Mutating a nanobody against a fungal LEA-2 domain protein

The target was a late embryogenesis abundant protein LEA-2 subgroup domain-containing protein from Physalacriaceae.

Target sequence: MLFGSLFLSLVALVSGTQTSSTGEPVVDLSIGPISNITVDISLKSLINNLVDVSFTVTNFIPAELTLDRIVTSAGVNNTVYASLDHNFTQPLVIPFFGHENTGIIQNVALTQGALASLEIVPLKYLDVFNTTMYLRWGTVSGANGIPWNHTVTQSDVSTTYKLALGKEDAP

Starting nanobody, numbered sequentially along the chain: DVQLQASGGGSVQAGGSLRLSCVASQNIFDDNLMGWYRQVPGSQRERVALIAQEYTEYAGSVEGRFTISRDNAKNSIYLQMNNLKPEDSAVYYCRAGIDRVYWGQGTQVTVSS

The two are predicted to dock like this:
Amino acid sequence: MLFGSLFLSLVALVSGTQTSSTGEPVVDLSIGPISNITVDISLKSLINNLVDVSFTVTNFIPAELTLDRIVTSAGVNNTVYASLDHNFTQPLVIPFFGHENTGIIQNVALTQGALASLEIVPLKYLDVFNTTMYLRWGTVSGANGIPWNHTVTQSDVSTTYKLALGKEDAP
Amino acid sequence: DVQLQASGGGSVQAGGSLRLSCVASQNIFDDNLMGWYRQVPGSQRERVALIAQEYTEYAGSVEGRFTISRDNAKNSIYLQMNNLKPEDSAVYYCRAGIDRVYWGQGTQVTVSS
């Protein structure tokens, strides 16, 4: 058995996800890698429709994952409220069966506008639509690894909103 | 408990104007979202205008004709509706809050052709 083929098979089996026809793992719906979304909405956000976000990425496979880029959109009831295309200048290294927080990702666009986006704050969740994670699996402290583009859709991801809309919160 | 009291609805001919008022029982304007919504029977309630701090947004169908404003001293928001059209006929509701949301009672706007 080729090293790569065995490794991919083990990854799919342990992660509890389906493997695509190309041998790449597929992660679906109710158990997904993205959790604990935090959205920072400031007074400046009301002008420029940009917010800062962070979230946790969980690795469900028996190999280190390194995340180089994420392209995602999120929202409610099939309406996109935020979109993001982020290249990690320091790639996010996620340990074997571990998790890691992205840190603050700045200037995430609010596609419905900042005021309309405040309407969904009481829901305390976001759905994650058509997310592509540009990963390398089998990395060693973020080095080397095999490229893997992983597409995810998740529902009902717990979301915390931090609101700084008062004058004393201006930069 | 924030209570909202909406008023100013009525009947008007197309091309006319109306001004809606919504008075809050407490100071709600700092760090909060306020707005006007409308509903025609059988349809979902739709966003008309929003205001937070000094920033406003409008539904495309009313932009340029309607103006949302607020008066912090009176704990009030307003909707100035100009150049009214029959399709603006609806029950109008005010809303306040972000985390905890309060609704006013509706006020009927009827625009005859």

Every structure and every change in binding described here came from computation, and none was measured.

The predicted outcome of Asp31Asn with Glu57His, both made in the starting nanobody, was a loss of binding. In CDR1, Asp31 had rested against target Leu165, whereas Asn31 only grazed it and Gly166. In CDR2, His57 kept the contact with target Leu115. Elsewhere, binder Gln53 lost its hydrogen bond to the backbone of target Leu165, and packing around target Glu119 thinned, which may have contributed. The starting design remained the reference, the best design so far.

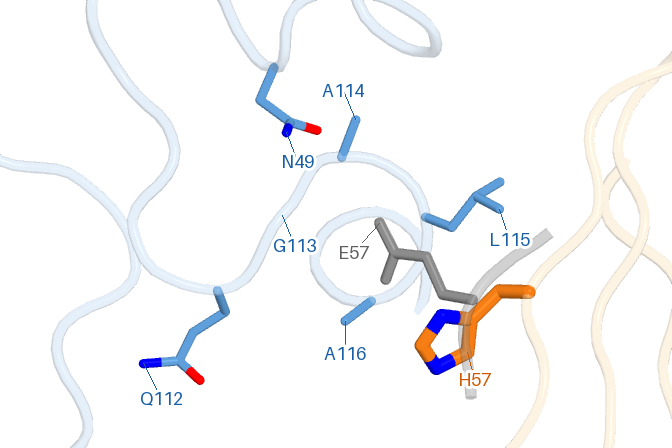
Glu57His is shown near target Leu115 and Ala116, with the old side chain gray, the new one orange and target residues blue. Here and below, any dashes link polar atoms that lie close in one sampled model; some don't hold up in repeat predictions, and the text doesn't count them.

In silico, Ala52Leu with Tyr55Arg raised affinity for the target. Both lay in CDR2. The small Ala52 had scarcely reached target Leu46 and Leu115, while Leu52 packed against both, and Arg55 kept the tyrosine's contacts with target Leu46 and Ile47. Binder Glu57 also gained hydrogen bonds to the target backbone at Ala114 and Leu115. Filling a hydrophobic gap was a plausible explanation, although neither mutation was tested alone. This variant became the reference.

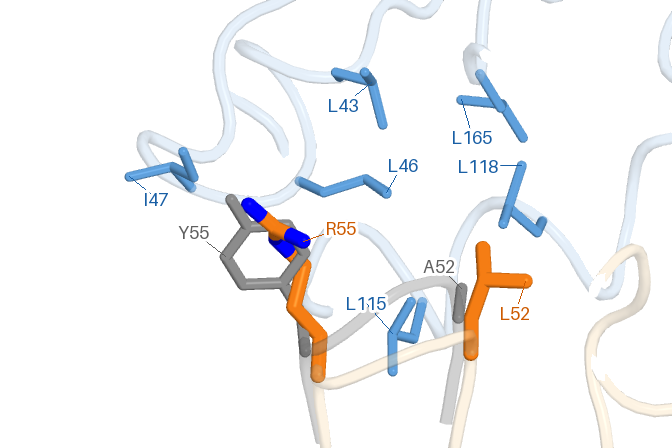
Tyr55Arg and Ala52Leu are shown with target Leu46, Ile47 and Leu115.

Engineered into the reference, Ile51Leu and Ile98Val greatly loosened predicted binding. In CDR2, Ile51 had brushed target Leu115, and Leu51 made no lasting contact. In CDR3, Val98 kept target Val121 and added Leu118 and Leu163. However, binder Leu50 lost target Ala116, and binder Glu57 lost its hold on target Gly113 and Ala114, suggesting that CDR2 had shifted. Neither mutation was kept.

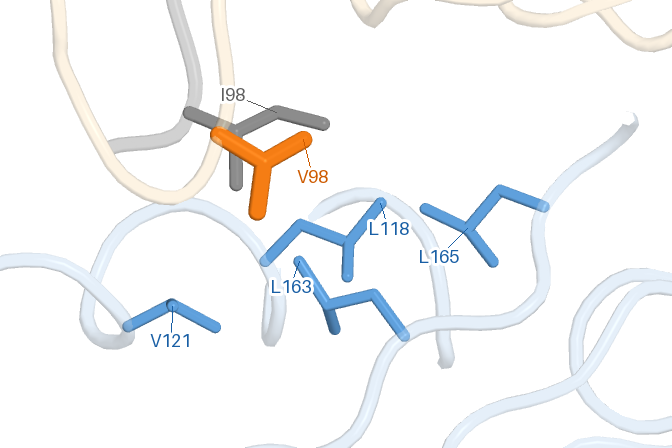
Ile98Val is shown with target Leu118, Val121 and Leu163.

Leu50Phe with Ile98Trp was evaluated for its effect on binding, and the computed call was strongly unfavorable. Binder Leu50 had lain against target Leu115 and Ala116, and binder Ile98 against target Val121. The variant could not be placed reliably on the target, so its contacts were unknown. One or both aromatic rings may have been too bulky, and the reference stood.

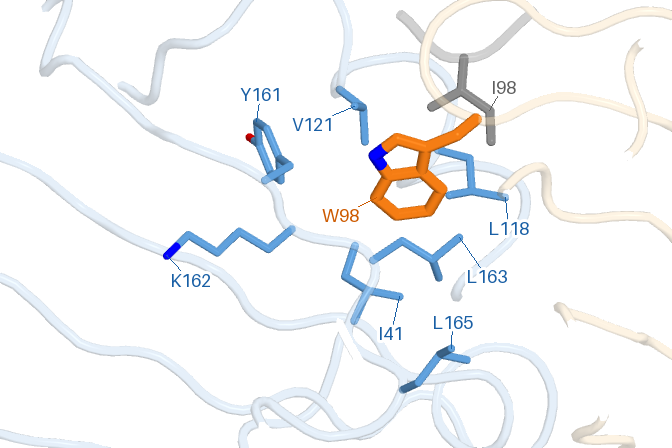
Ile98Trp is shown with target Leu118, Val121 and Leu163.

The modelled outcome of Ile51Tyr with Arg55Met was weaker binding. Tyr51 gave up the isoleucine's faint touch on target Leu115, and Met55 held target Leu46 but no longer Ile47. Binder Leu33, Leu50 and Glu57 also lost packing along target residues 113 to 116. New contacts at binder Ile98 apparently did not compensate, and the pair was dropped.

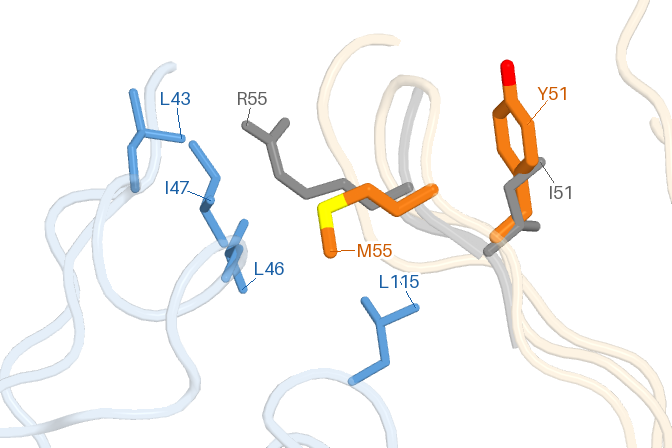
Arg55Met and Ile51Tyr are shown with target Leu46, Ile47 and Leu115.

In silico, Ile51Pro with Asp99Pro lowered affinity sharply, and no dependable arrangement of the complex emerged. In CDR3, Asp99 had formed a salt bridge with target Lys124, which proline could not replace. Proline also restricts the backbone and lacks an amide hydrogen, so it may have distorted the binder even at position 51, which had hardly met the target. The reference was unchanged.

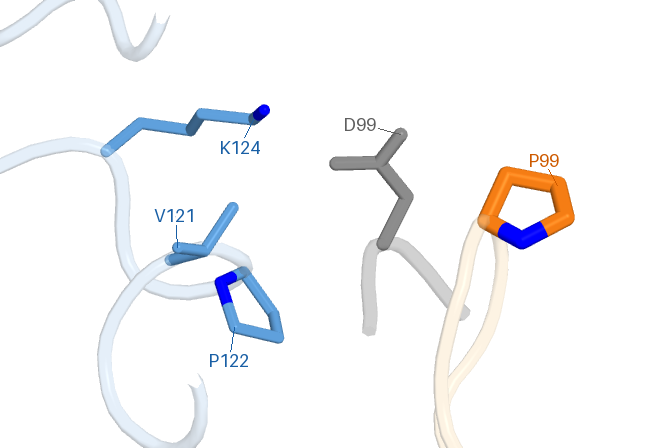
Asp99Pro is shown near target Val121, Pro122 and Lys124, with the variant laid onto the earlier design's pose.

Built into the reference, Leu33Ile, Leu50Ile and Leu52Phe were predicted to loosen binding greatly. The original leucines had all met target Leu115, with binder Leu33 also reaching target Leu118 and binder Leu52 reaching target Leu46. The variant's position on the target was uncertain. Since every replacement was still hydrophobic, shape or size seemed the likelier problem, though no single mutation could be blamed. The set was discarded.

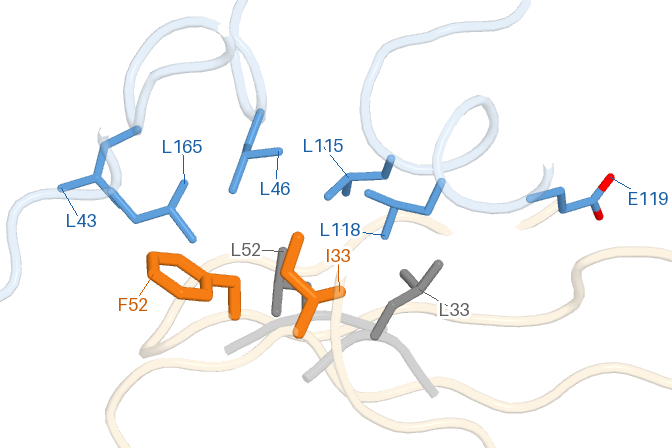
Leu52Phe and Leu33Ile are shown with target Leu46, Leu115 and Leu118.

For Asp99Ala with Val101Arg, the computed verdict on binding was strongly unfavorable. Ala99 removed the charge that had paired with target Lys124, and Arg101 put a long, positive side chain where valine had sat against target Pro122. The complex was too uncertain to show new contacts, but a more positive CDR3 may have been poorly suited to the nearby target lysine. Neither mutation went forward.

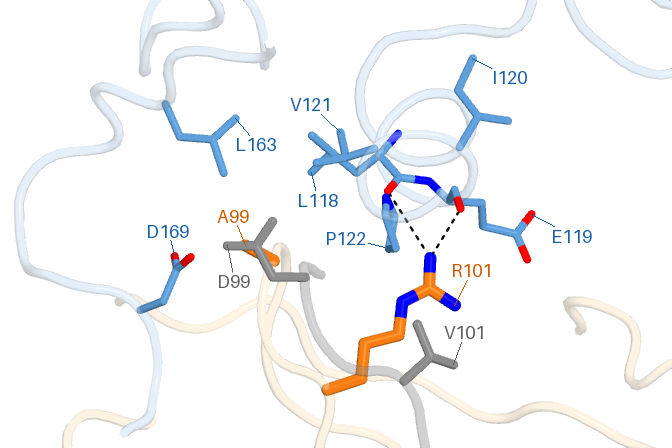
Val101Arg and Asp99Ala are shown with target Glu119, Val121 and Pro122.

The expected result of Leu52Ile, Ile98Met and Asp99Tyr together was a loss of binding. Ile52 added target Leu118 and Leu165, and Met98 exchanged target Val121 for Leu118, Leu163 and Leu165. Tyr99 packed against target Val121 and Leu163 and hydrogen-bonded to the target backbone at Tyr161 and Leu163. Yet the salt bridge to target Lys124 was gone, as was some packing on target Leu115 and Ala116. Those losses may have outweighed the additions, and the reference stayed.

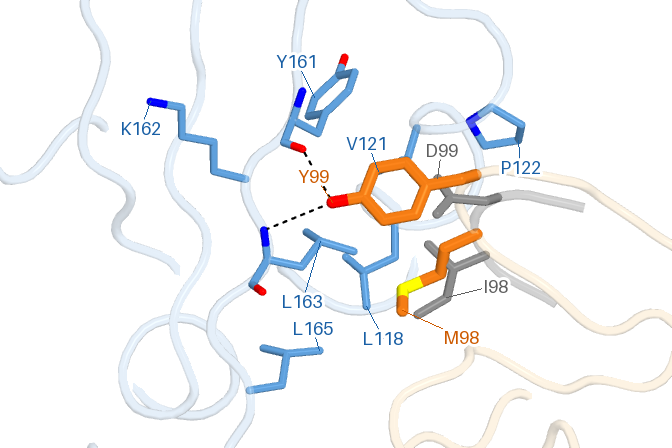
Asp99Tyr and Ile98Met are shown with target Val121, Tyr161 and Leu163.

By calculation, Glu57Ile with Val101Tyr lowered affinity. Ile57 touched target Leu115 and Ala116 but could not make the glutamate's hydrogen bonds to the target backbone. Tyr101 kept target Pro122 and added packing and a backbone hydrogen bond at target Glu119, while binder Arg95 lost its packing there. With exchanges at both sites, the cause was unclear. The pair was set aside.

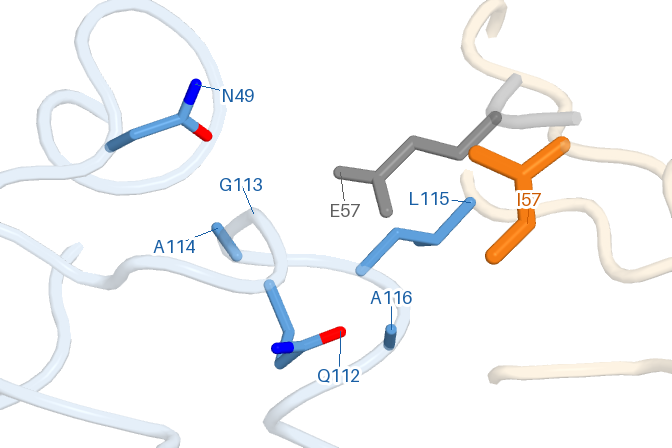
Glu57Ile is shown with target Gly113, Ala114, Leu115 and Ala116.

Introduced into the reference, Leu52Lys, Arg55Thr and Arg95Tyr severely weakened modelled binding and left no trustworthy complex. Lys52 brought a charge to a position that had faced target Leu46 and Leu115, and Thr55 shortened the side chain that had reached target Leu46 and Ile47. In CDR3, Tyr95 replaced an arginine hydrogen-bonded to the backbone of target Glu119. Any of these could have been costly, and none was retained.

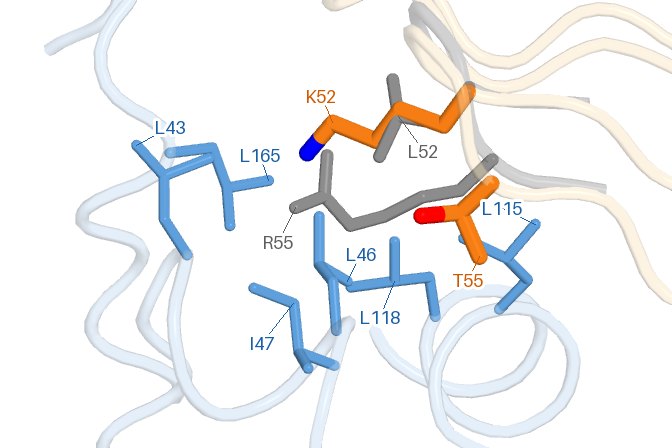
Leu52Lys and Arg55Thr are shown near target Leu46, Ile47 and Leu115, with the variant laid onto the earlier design's pose.

Leu50Ile, Arg55Phe and Ile98Thr were assessed together, and the prediction for binding was favorable. Ile50 preserved the contacts with target Leu115 and Ala116. Phe55 covered target Leu46 and Ile47 and also reached Leu115, while Thr98 added target Leu118 and Leu163 to Val121. A nonpolar ring plausibly suited the hydrophobic patch better than arginine, although the credit belonged to the whole set. The gain came even though binder Leu52 left target Leu115 and binder Glu57 largely disengaged. This variant became the reference.

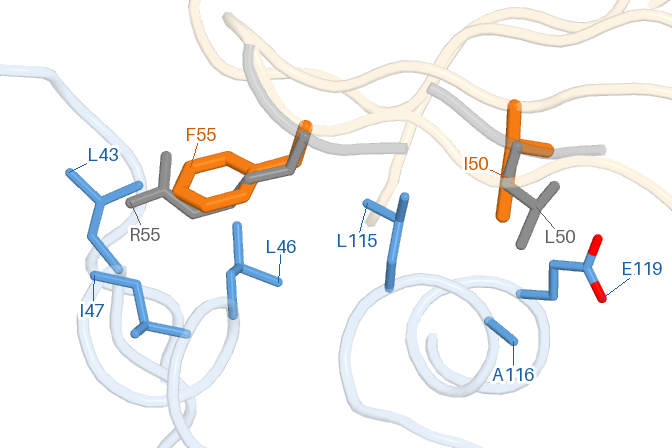
Arg55Phe and Leu50Ile are shown with target Leu46, Ile47, Leu115 and Ala116.

The predicted outcome of Asp31Gln with Ile50Val was a large loss of binding. Gln31 met target Leu165 and Gly166, as the aspartate had, but the shorter Val50 no longer reached target Ala116. Binder Phe55 also lost target Leu115, and binder Leu33 lost target Glu119. Looser packing may have mattered, though these modest changes did not fully explain the size of the loss. The reference stood.

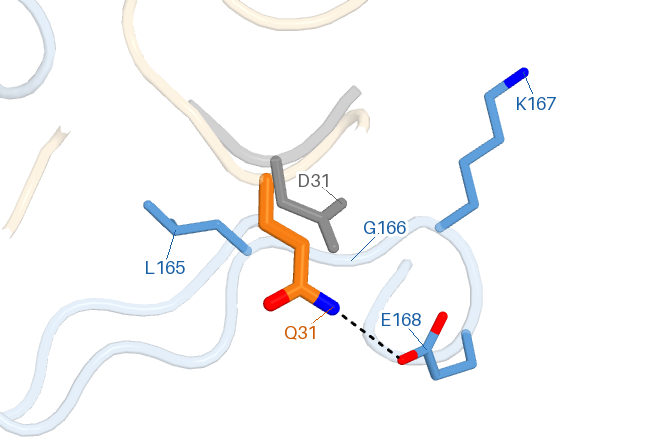
Asp31Gln is shown with target Leu165, Gly166 and Lys167.

In silico, Asp31Val with Glu57Phe reduced affinity steeply. Binder Asp31 had lain against target Leu165 and Gly166, while binder Glu57 had only skimmed target Leu115 and Ala116. Both acidic side chains became hydrophobic, but without a reliable model of the complex, no contacts could explain the result. Both mutations were dropped.

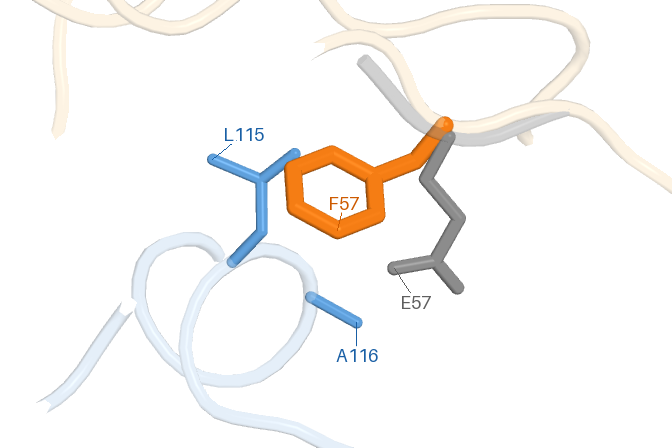
Glu57Phe is shown near target Leu115 and Ala116, with the variant laid onto the earlier design's pose.

Engineered into the reference, Thr56Val and Glu57Lys tightened predicted binding. In CDR2, Val56 stayed at the fringe of target Leu115, like the threonine before it. Lys57 packed against target Ala116, which the glutamate had only brushed, perhaps using the nonpolar stem of its side chain. This small difference offered only a partial explanation, and the mutations were not separated. Both were kept.

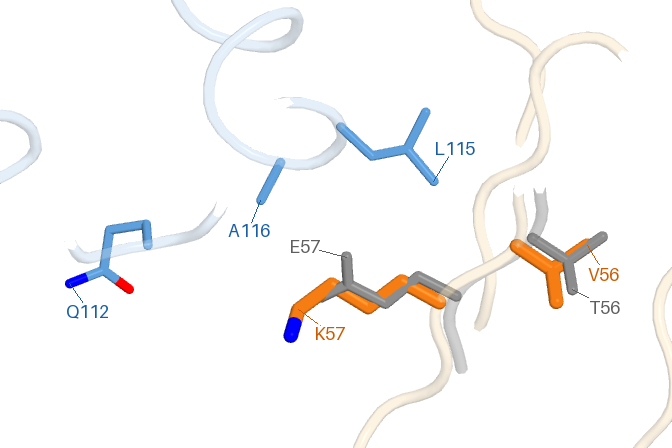
Glu57Lys and Thr56Val are shown with target Gln112, Leu115 and Ala116.

That variant was the best overall, with a confidently modelled interface and far better predicted binding than the start. It differed from the starting nanobody by Leu50Ile, Ala52Leu, Tyr55Phe, Thr56Val, Glu57Lys and Ile98Thr.

Final nanobody: DVQLQASGGGSVQAGGSLRLSCVASQNIFDDNLMGWYRQVPGSQRERVAIILQEFVKYAGSVEGRFTISRDNAKNSIYLQMNNLKPEDSAVYYCRAGTDRVYWGQGTQVTVSS

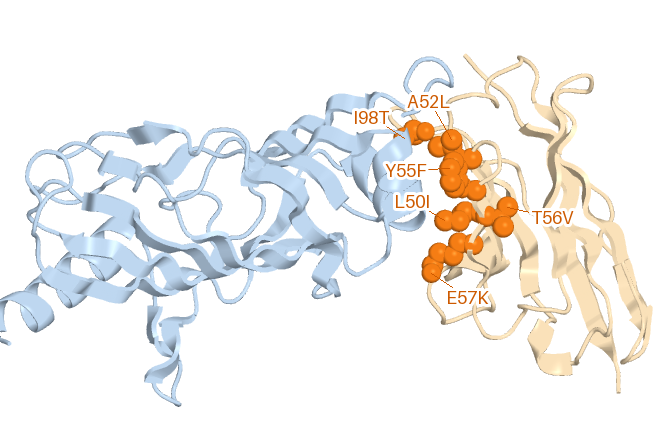
The final complex is shown with the target pale blue, the binder pale orange and the side chains that differ from the start as orange spheres.

The predictions favored a binder that covered the target's helical patch of Leu46, Ile47, Leu115 and Leu118 with well-fitted hydrophobic side chains: leucine at binder positions 33 and 52, isoleucine or leucine at 50, and phenylalanine at 55. Around these, binder Lys57 met target Ala116, compact binder Thr98 met target Leu118 and Leu163, and binder Val101 met target Pro122. The favored designs also kept polar partners, with framework Tyr37 and Arg47 engaging target Glu119, binder Gln53 bonding to the backbone of target Leu165, and acidic binder Asp99 pairing with target Lys124.

The predictions disfavored variants that replaced binder Asp31, Ile51, Asp99 or Val101. They also disfavored those with phenylalanine or valine at 50, phenylalanine, isoleucine or lysine at 52, histidine or a hydrophobic residue at 57, or tryptophan at 98. Because mutations always came in groups, these were cautions about combinations, and Leu50Ile itself appeared in both a large predicted loss and a predicted gain.